Side-chain replacements in a minibinder against a SnoaL-like domain-containing protein

Target, a SnoaL-like domain-containing protein: MNTQDVANQWKTMCEQGKNLECIEQLYAENIVSREMPGMPNEVTTGKQNVWNKSKAWEDSVESVHASEIGEPVVAGNFFTAKMGFDCTFKEGGRQKMEEVCVYEVKDGKITSEQYFYSMP

Starting minibinder, 91 residues: MTPSEREFRDLQRQMLAAIHLFAGQLWFRLASQLAFLAAQFKDVGERLRREGNHRNARRARAWERAVKRFRRGGARLPESVVRALEADARQ

Folding the sequences together gives this model.
């Protein structure tokens, strides 16, 4: 799969709510996942750890009111997309947020992801 | 200091940073990160216990509970609890 194929499959799976399956199928075993500087778990390495982090997010959500997965933009072996969420969390109440993630692709797998969002 | 003790101190630093930087802000990103951080405290505590470091294993369990309380409170803790965690981290 080339980078465009990975981006397309990523978008399809995310729109279907198959986020854990996306990690299982599209992420490299040695994935590096980065949050904004200064966040707890700023860098998470390894497919199992990234899966566990995504599972914890899913378990924290009471309901999803809206989500938007933007059309991926591909450049070389990278793709990026805007993601928007309006969720009620079990312990944090209702939050609306937008983020951008940049994905790096090698050999048909996502090898890095970096999240960007507004910081205080 | 052992690798497990170093990891425990690193997790303490991350929790204190979260408390001070995110007083109710960025909850969307923090929800999963705090759940993961709580799991990391639990895991390091179990390793410390197996290594015979029972004092630090009990401290790690207390830090796990504090993270869960922080998460449950929408990224807020009473100042007295924050001061206790800060004092514990200096040990």
């Amino acid at each position: 799969m080339n980078t465009q194929d990975v981006a397309n499959q990523w978008k399809t799976m995310c729109e279907q709510g198959k986020n854990l399956e996306c990690i299982e199928q599209l992420y490299a075993e040695n994935i590096v996942s980065r949050e904004m500087p200064g966040m707890p778990n700023e860098v998470t390495t390894g497919k199992q750890n990234v899966w566990n982090k995504s599972k914890a997010w899913e378990d924290s959500v009471e309901s999803v009111h809206a989500s938007e997965i933007g059309e991926p933009v591909v450049a070389g072996n990278f793709f990026t997309a805007k993601m928007g969420f309006d969720c009620t969390f079990k312990e944090g109440g209702r939050q609306k947020m937008e983020e951008v993630c940049v994905y790096e692709v090698k050999d048909g797998k996502i090898t890095s992801e970096q999240y960007f969002y507004s910081m205080p | 200091m052992t690798p497990s003790e170093r990891e425990f101190r690193d997790l303490q630093r991350q929790m204190l940073a979260a408390i001070h930087l995110f007083a109710g802000q960025l909850w969307f990103r923090l929800a999963s990160q705090l759940a993961f951080l709580a799991a990391q405290f639990k895991d390091v505590g179990e390793r410390l216990r197996r290594e015979g470091n029972h004092r630090n294993a009990r401290r790690a369990r207390a830090w796990e509970r504090a993270v869960k309380r922080f998460r449950r409170g929408g990224a807020r803790l009473p100042e007295s609890v924050v001061r206790a965690l800060e004092a514990d981290a200096r040990q």

The site on the target combined a hydrophobic patch (Trp57, Phe85, Phe89, Met97), two acidic residues (Glu35, Glu99) and loops around Pro40, Glu91 and Pro120. The binder met it mainly through helix 2 and the preceding loop, with smaller contributions from helices 1 and 3. All structures and binding effects here, however reasonable they look, were computed rather than measured.

The first candidate changed glutamine 33 to tyrosine in helix 2 and was predicted to bind worse. The glutamine had hydrogen-bonded to the target's Glu35, Asn41 and Pro40 backbone. A rigid ring may not fit this polar network, but the candidate could not be placed reliably.

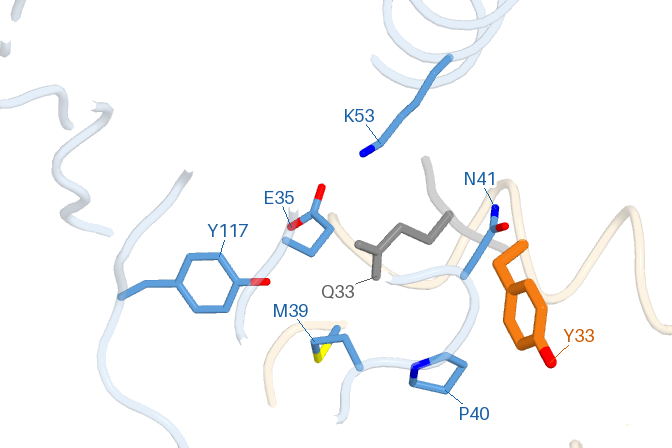
Glutamine 33 to tyrosine, with the old side chain gray, the new one orange, and target residues including Glu35, Pro40 and Asn41 blue. Dashes in these pictures mark polar contacts in a single prediction; only those that persist from model to model count as bonds in the text.

Changing arginine 72 to valine in helix 3 reduced predicted binding. The arginine had rested against target Glu91 and hydrogen-bonded to it through the backbone. No dependable pose emerged, though valine's short reach and lower helix propensity are possible causes.

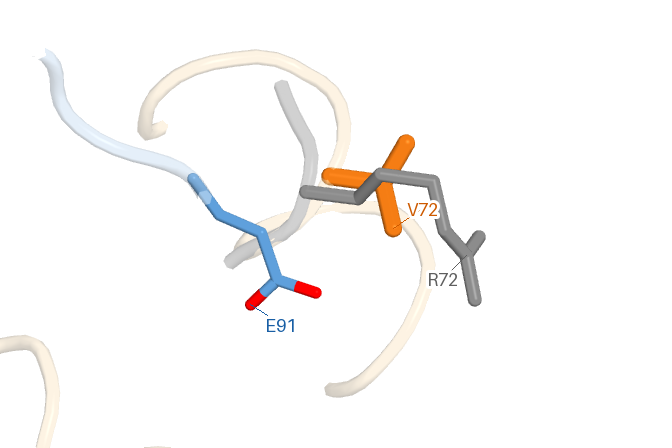
Arginine 72 to valine beside target Glu91.

Leucine 30 to isoleucine with glutamine 33 to aspartate was predicted to destabilize the complex. In helix 2, Leu30 had covered the target's Met39 and Pro40. The new geometry was uncertain; aspartate might repel target Glu35, but neither replacement was tested alone.

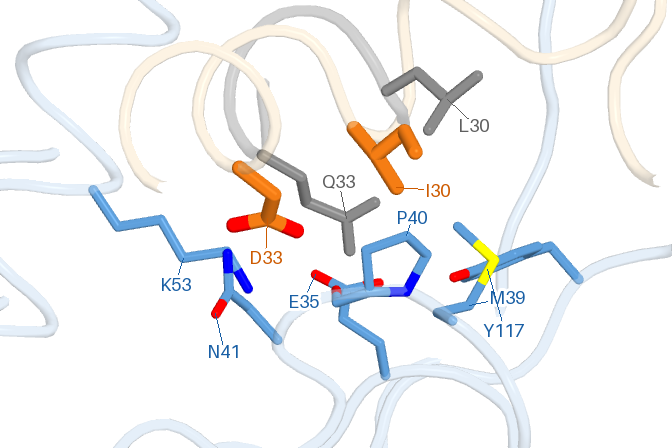
Leucine 30 to isoleucine and glutamine 33 to aspartate near target Glu35, Met39 and Pro40.

Leucine 30 to phenylalanine with glutamine 33 to tyrosine was inferior by the score and gave no trustworthy pose. Two rings might crowd the target's Pro40 loop, although the tyrosine alone had already been unfavorable.

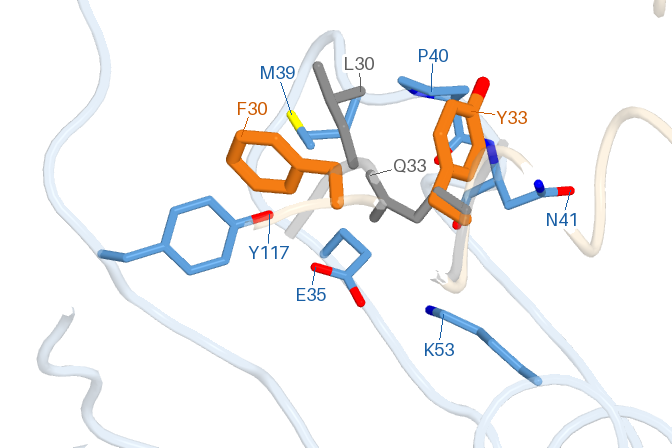
Leucine 30 to phenylalanine and glutamine 33 to tyrosine, overlaid on the earlier pose near target Met39 and Pro40.

Glutamine 33 to tryptophan was expected to reduce affinity, and its contacts could not be assigned with confidence. Like tyrosine and aspartate, tryptophan lacks the flexible, neutral amide that seemed to suit the space between target Glu35 and Pro40.

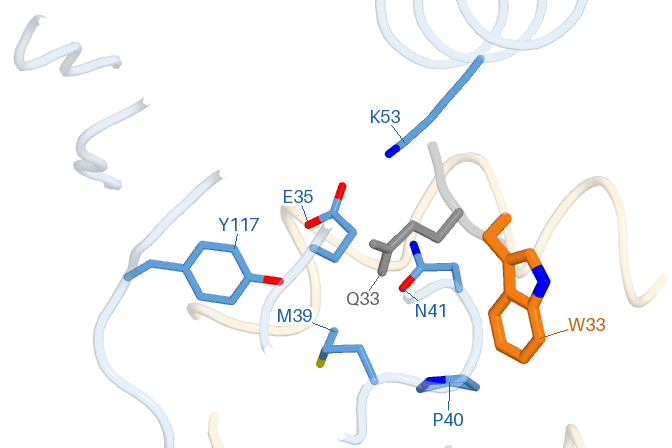
Glutamine 33 to tryptophan near target Glu35, Pro40 and Asn41.

With arginine 29 to isoleucine in helix 2, predicted binding was reduced. The arginine had formed salt bridges with target Glu35 and Glu99 and lain against Tyr115 and Tyr117. Isoleucine cannot pair with those acids, which may have mattered in this design, but its placement was unresolved.

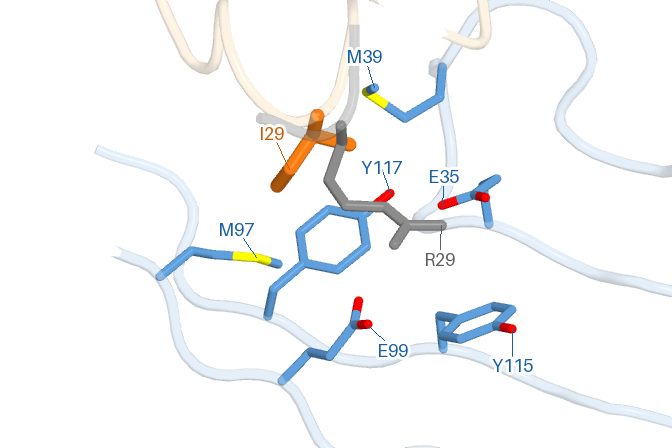
Arginine 29 to isoleucine among target Glu35, Glu99, Tyr115 and Tyr117.

The next candidate combined phenylalanine 28 to tyrosine in helix 2 with arginine 71 to methionine in helix 3, and was predicted to bind far better. Tyr28 kept the old ring's contacts with target Phe85, Phe89 and Met97, added Cys87 and Gln95, and hydrogen-bonded to Trp57, where phenylalanine had only packed. Met71 settled against target Glu91, which the arginine had only grazed. Tyrosine plausibly suits a hydrophobic patch with a polar partner at its edge, but the gain could not be assigned to either replacement alone. This became the working design.

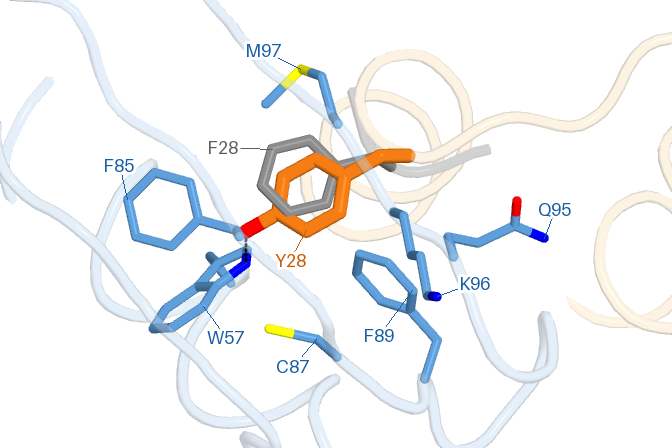
Phenylalanine 28 to tyrosine among target Trp57, Phe85, Cys87, Phe89 and Met97.

Arginine 72 to histidine was expected to reduce affinity sharply. Histidine still touched and hydrogen-bonded to target Glu91, but the arginine's salt bridge and the bond between the two backbones were gone. Together with the valine result, this suggested a need for a long, positive side chain.

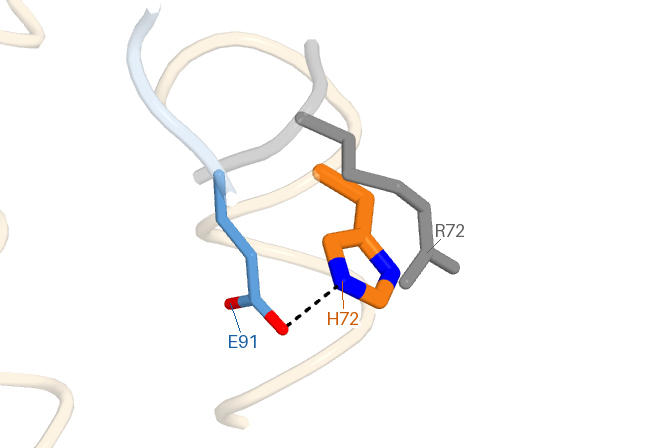
Arginine 72 to histidine beside target Glu91.

Glutamine 25 to tyrosine in the loop, together with tyrosine 28 to isoleucine, was far inferior by the score. Gln25 had scarcely reached target Pro120, whereas Tyr25 engaged the target's Gln95, Met97 and Ser118. Ile28 stayed on the hydrophobic patch, now bonding to target Trp57 through its backbone. The pose shifted, and binder Phe22 lost the target's Gly38, Met39 and Met119. Either the shift or the missing ring at 28 may have outweighed the new contacts.

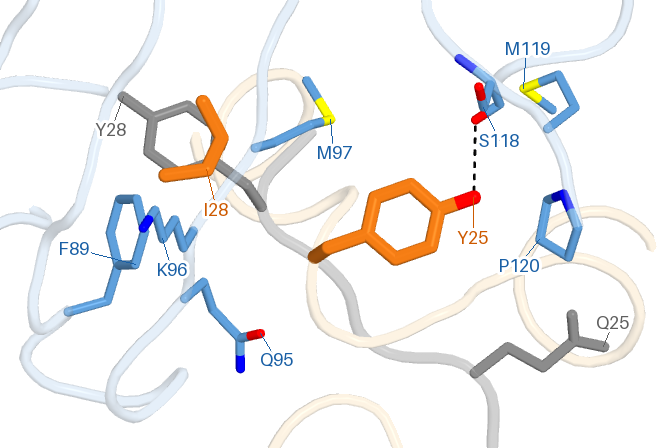
Glutamine 25 to tyrosine and tyrosine 28 to isoleucine near target Phe89, Gln95, Met97 and Ser118.

Methionine 71 to valine left predicted binding essentially unchanged. Both side chains lay against target Glu91, so methionine's length seemed unnecessary, although binder Lys68 and Arg72 gave up some contact with that glutamate. Methionine was kept.

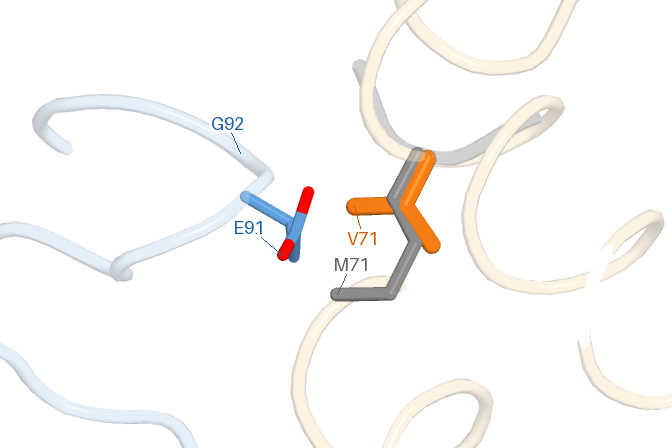
Methionine 71 to valine beside target Glu91 and Gly92.

In the loop, leucine 26 to aspartate was predicted to destabilize the complex. Packing against target Gly92 gave way to hydrogen bonds with Gln95, and binder Trp27 lost target Met119. The new bonds may not have repaid the cost of drawing a charged group out of water.

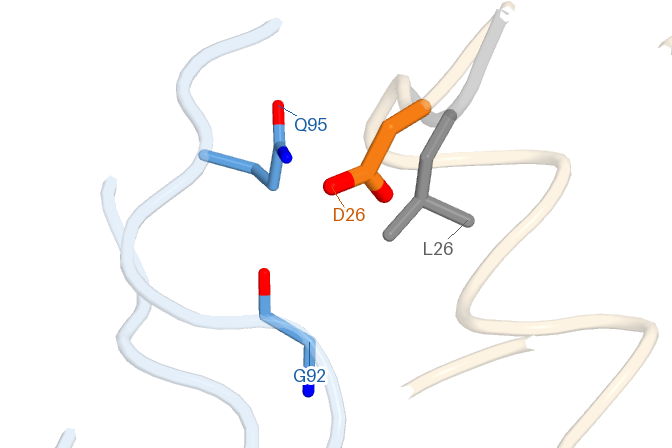
Leucine 26 to aspartate near target Gly92 and Gln95.

Lysine 68 to asparagine in helix 3 was about level by the score and was not adopted. Either residue rested against target Glu91, suggesting that a positive charge mattered little at this position.

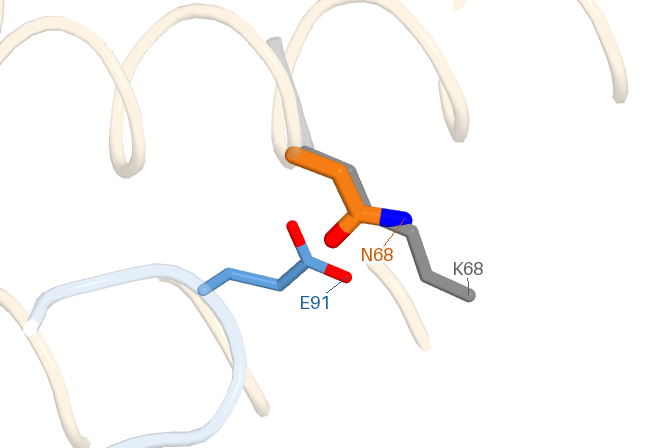
Lysine 68 to asparagine beside target Glu91.

Arginine 29 to isoleucine, now made in the design carrying Tyr28 and Met71, left predicted binding about the same. Isoleucine kept contact with target Met39, Met97 and Tyr117 but lost Tyr115 and the salt bridges. Relief of repulsion from target Lys53 may have compensated, though the contacts did not explain why the starting design had responded differently. Arginine stayed.

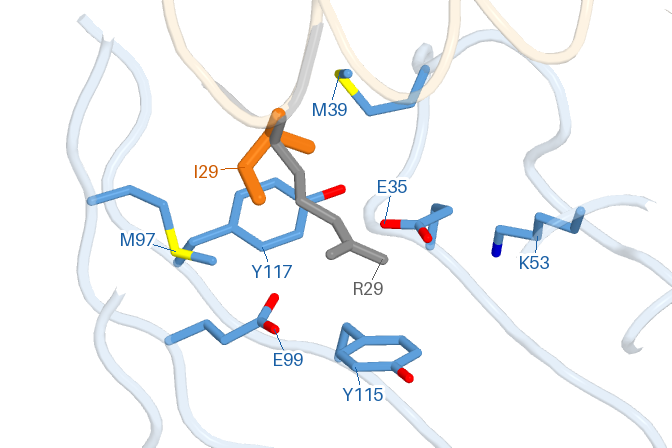
Arginine 29 to isoleucine among target Glu35, Met39, Lys53, Met97 and Glu99.

Pairing leucine 26 to serine with arginine 29 to isoleucine greatly reduced predicted binding. Ser26 lost the leucine's contact with target Gly92, Ile29 touched only the target's Met97 and Tyr117, and binder Trp27 left target Met39, Met119 and Pro120. Since Ile29 alone had been tolerated, the serine or the combination was implicated, perhaps through a loosened loop.

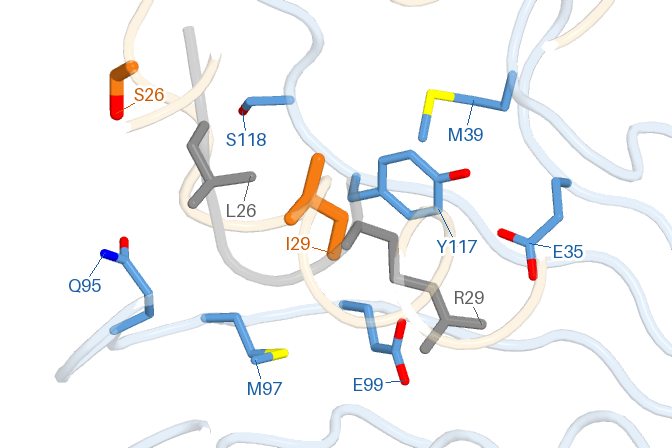
Leucine 26 to serine and arginine 29 to isoleucine near target Met39, Gln95, Met97 and Tyr117.

The candidate changing glutamine 40 to phenylalanine in helix 2 was predicted to bind far worse. The glutamine had hydrogen-bonded to target Asn41, which the ring hardly reached. A polar anchor had apparently been traded for a hydrophobic group with little to rest on.

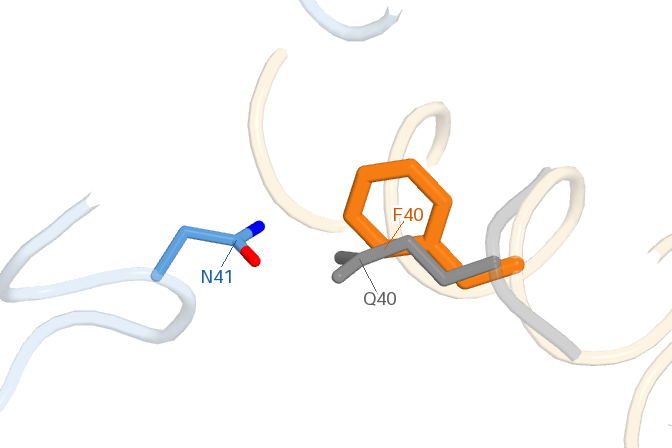
Glutamine 40 to phenylalanine beside target Asn41.

Leucine 21 to arginine in helix 1 was expected to enhance affinity. Leucine had only brushed target Gly38, while arginine lay against it and hydrogen-bonded to the backbone of target Pro37. Its length and donor groups probably brought that loop within reach. The replacement entered the working design.

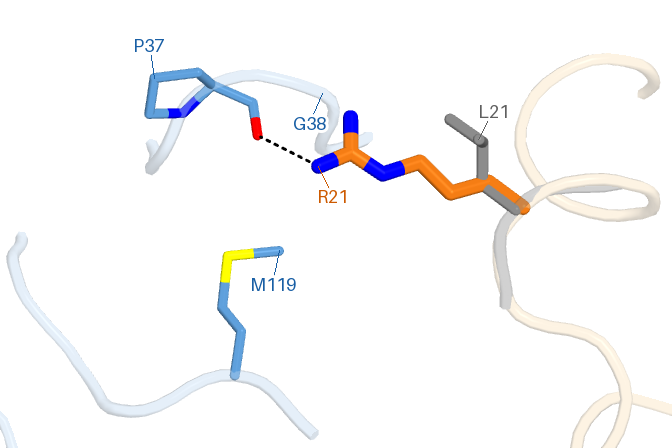
Leucine 21 to arginine near target Pro37, Gly38 and Met119.

Alanine 31 to valine in helix 2 made no clear difference to predicted binding. Valine kept the contact with target Phe89 and added Gly92, but binder Ser32 lost Phe89 and binder Gln33 rearranged its hydrogen bonds. These effects may have cancelled, and alanine was retained.

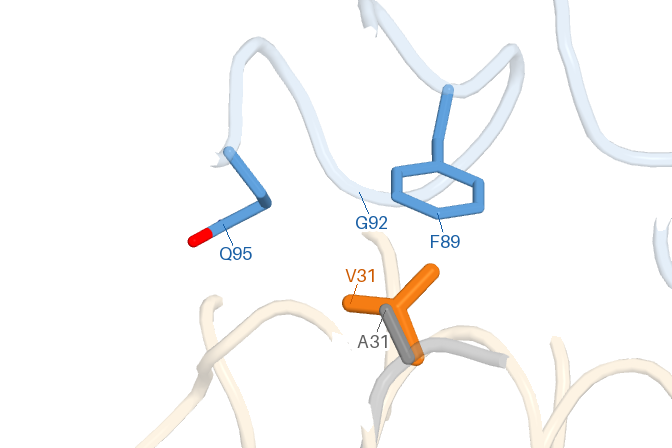
Alanine 31 to valine near target Phe89, Gly92 and Gln95.

Tryptophan 27 to serine in the loop was predicted to stabilize the complex. The tryptophan had lain across target Met39, Met119 and Pro120, whereas serine only skimmed Gln95. Binder Phe22 gained target Pro120, and binder Gln33 exchanged its earlier hydrogen bonds for ones to the target backbone at Pro40 and Asn41. Removing the bulky ring may have let neighbors settle, since serine's own contacts explained little. It was carried forward.

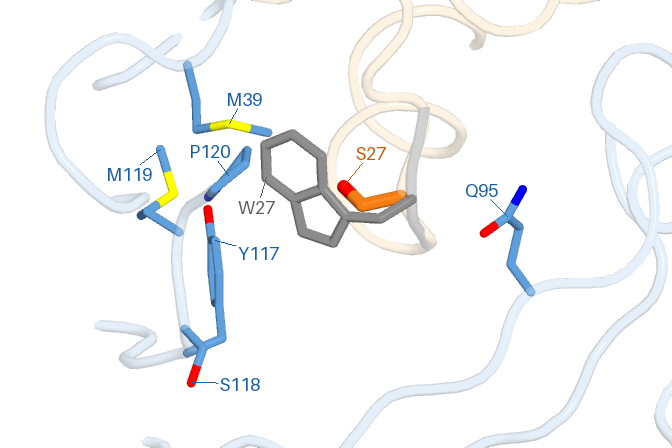
Tryptophan 27 to serine near target Met39, Gln95, Met119 and Pro120.

Phenylalanine 36 to aspartate in helix 2 was inferior by the score. The ring had spanned target Asn41, Thr44, Asn52, Lys53 and Ala56. Aspartate hydrogen-bonded to Asn41 and still touched Lys53 and Ala56, but covered less, suggesting that broad packing counted for more than a negative charge near the lysine.

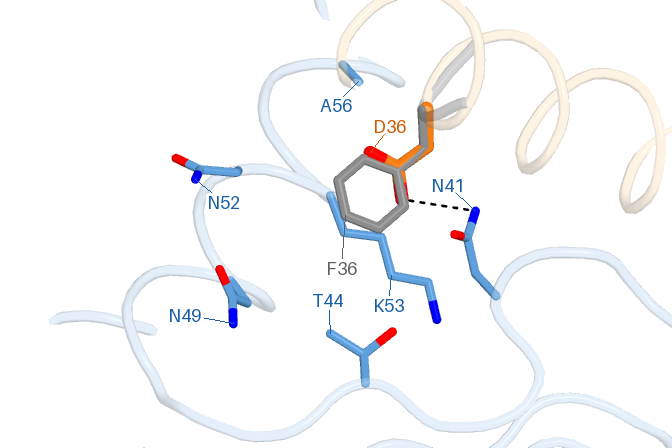
Phenylalanine 36 to aspartate among target Asn41, Thr44, Asn52, Lys53 and Ala56.

The best design overall carried Arg21, Ser27, Tyr28 and Met71, had a confidently modelled interface, and was predicted to bind far better than the start.

Final sequence: MTPSEREFRDLQRQMLAAIHRFAGQLSYRLASQLAFLAAQFKDVGERLRREGNHRNARRARAWERAVKRFMRGGARLPESVVRALEADARQ

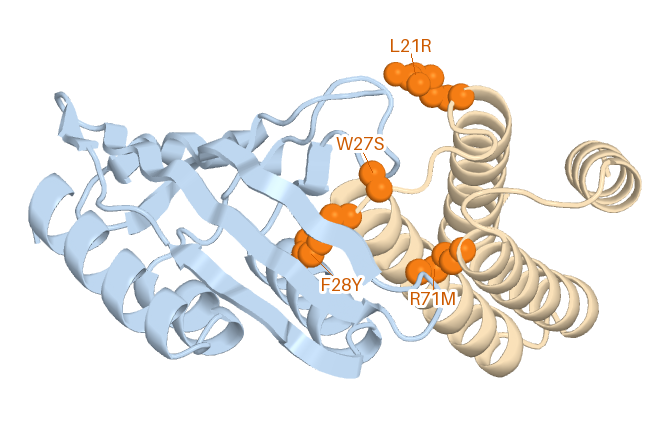
The final complex, with the target pale blue, the binder pale orange, and side chains that differ from the start as orange spheres.

The predictions favored an interface carried by binder helix 2: tyrosine at 28 on the target's hydrophobic patch (introduced together with Met71), a broad ring at 36, and glutamines at 33 and 40 bonding to the target's Pro40 and Asn41 loop. Around that core they favored arginine at 72 for target Glu91, leucine at 26 and a small serine at 27. Arginine was also preferred at 21, although its contacts were not evident in the final model. Binder positions 31, 68 and 71 accepted the alternatives tried, while arginine at 29 was the safer choice because tolerance of isoleucine depended on context. The predictions argued against aromatic rings in place of glutamines 33 and 40, shorter side chains at 72, and small polar residues at 26 or 36, even where these made new hydrogen bonds.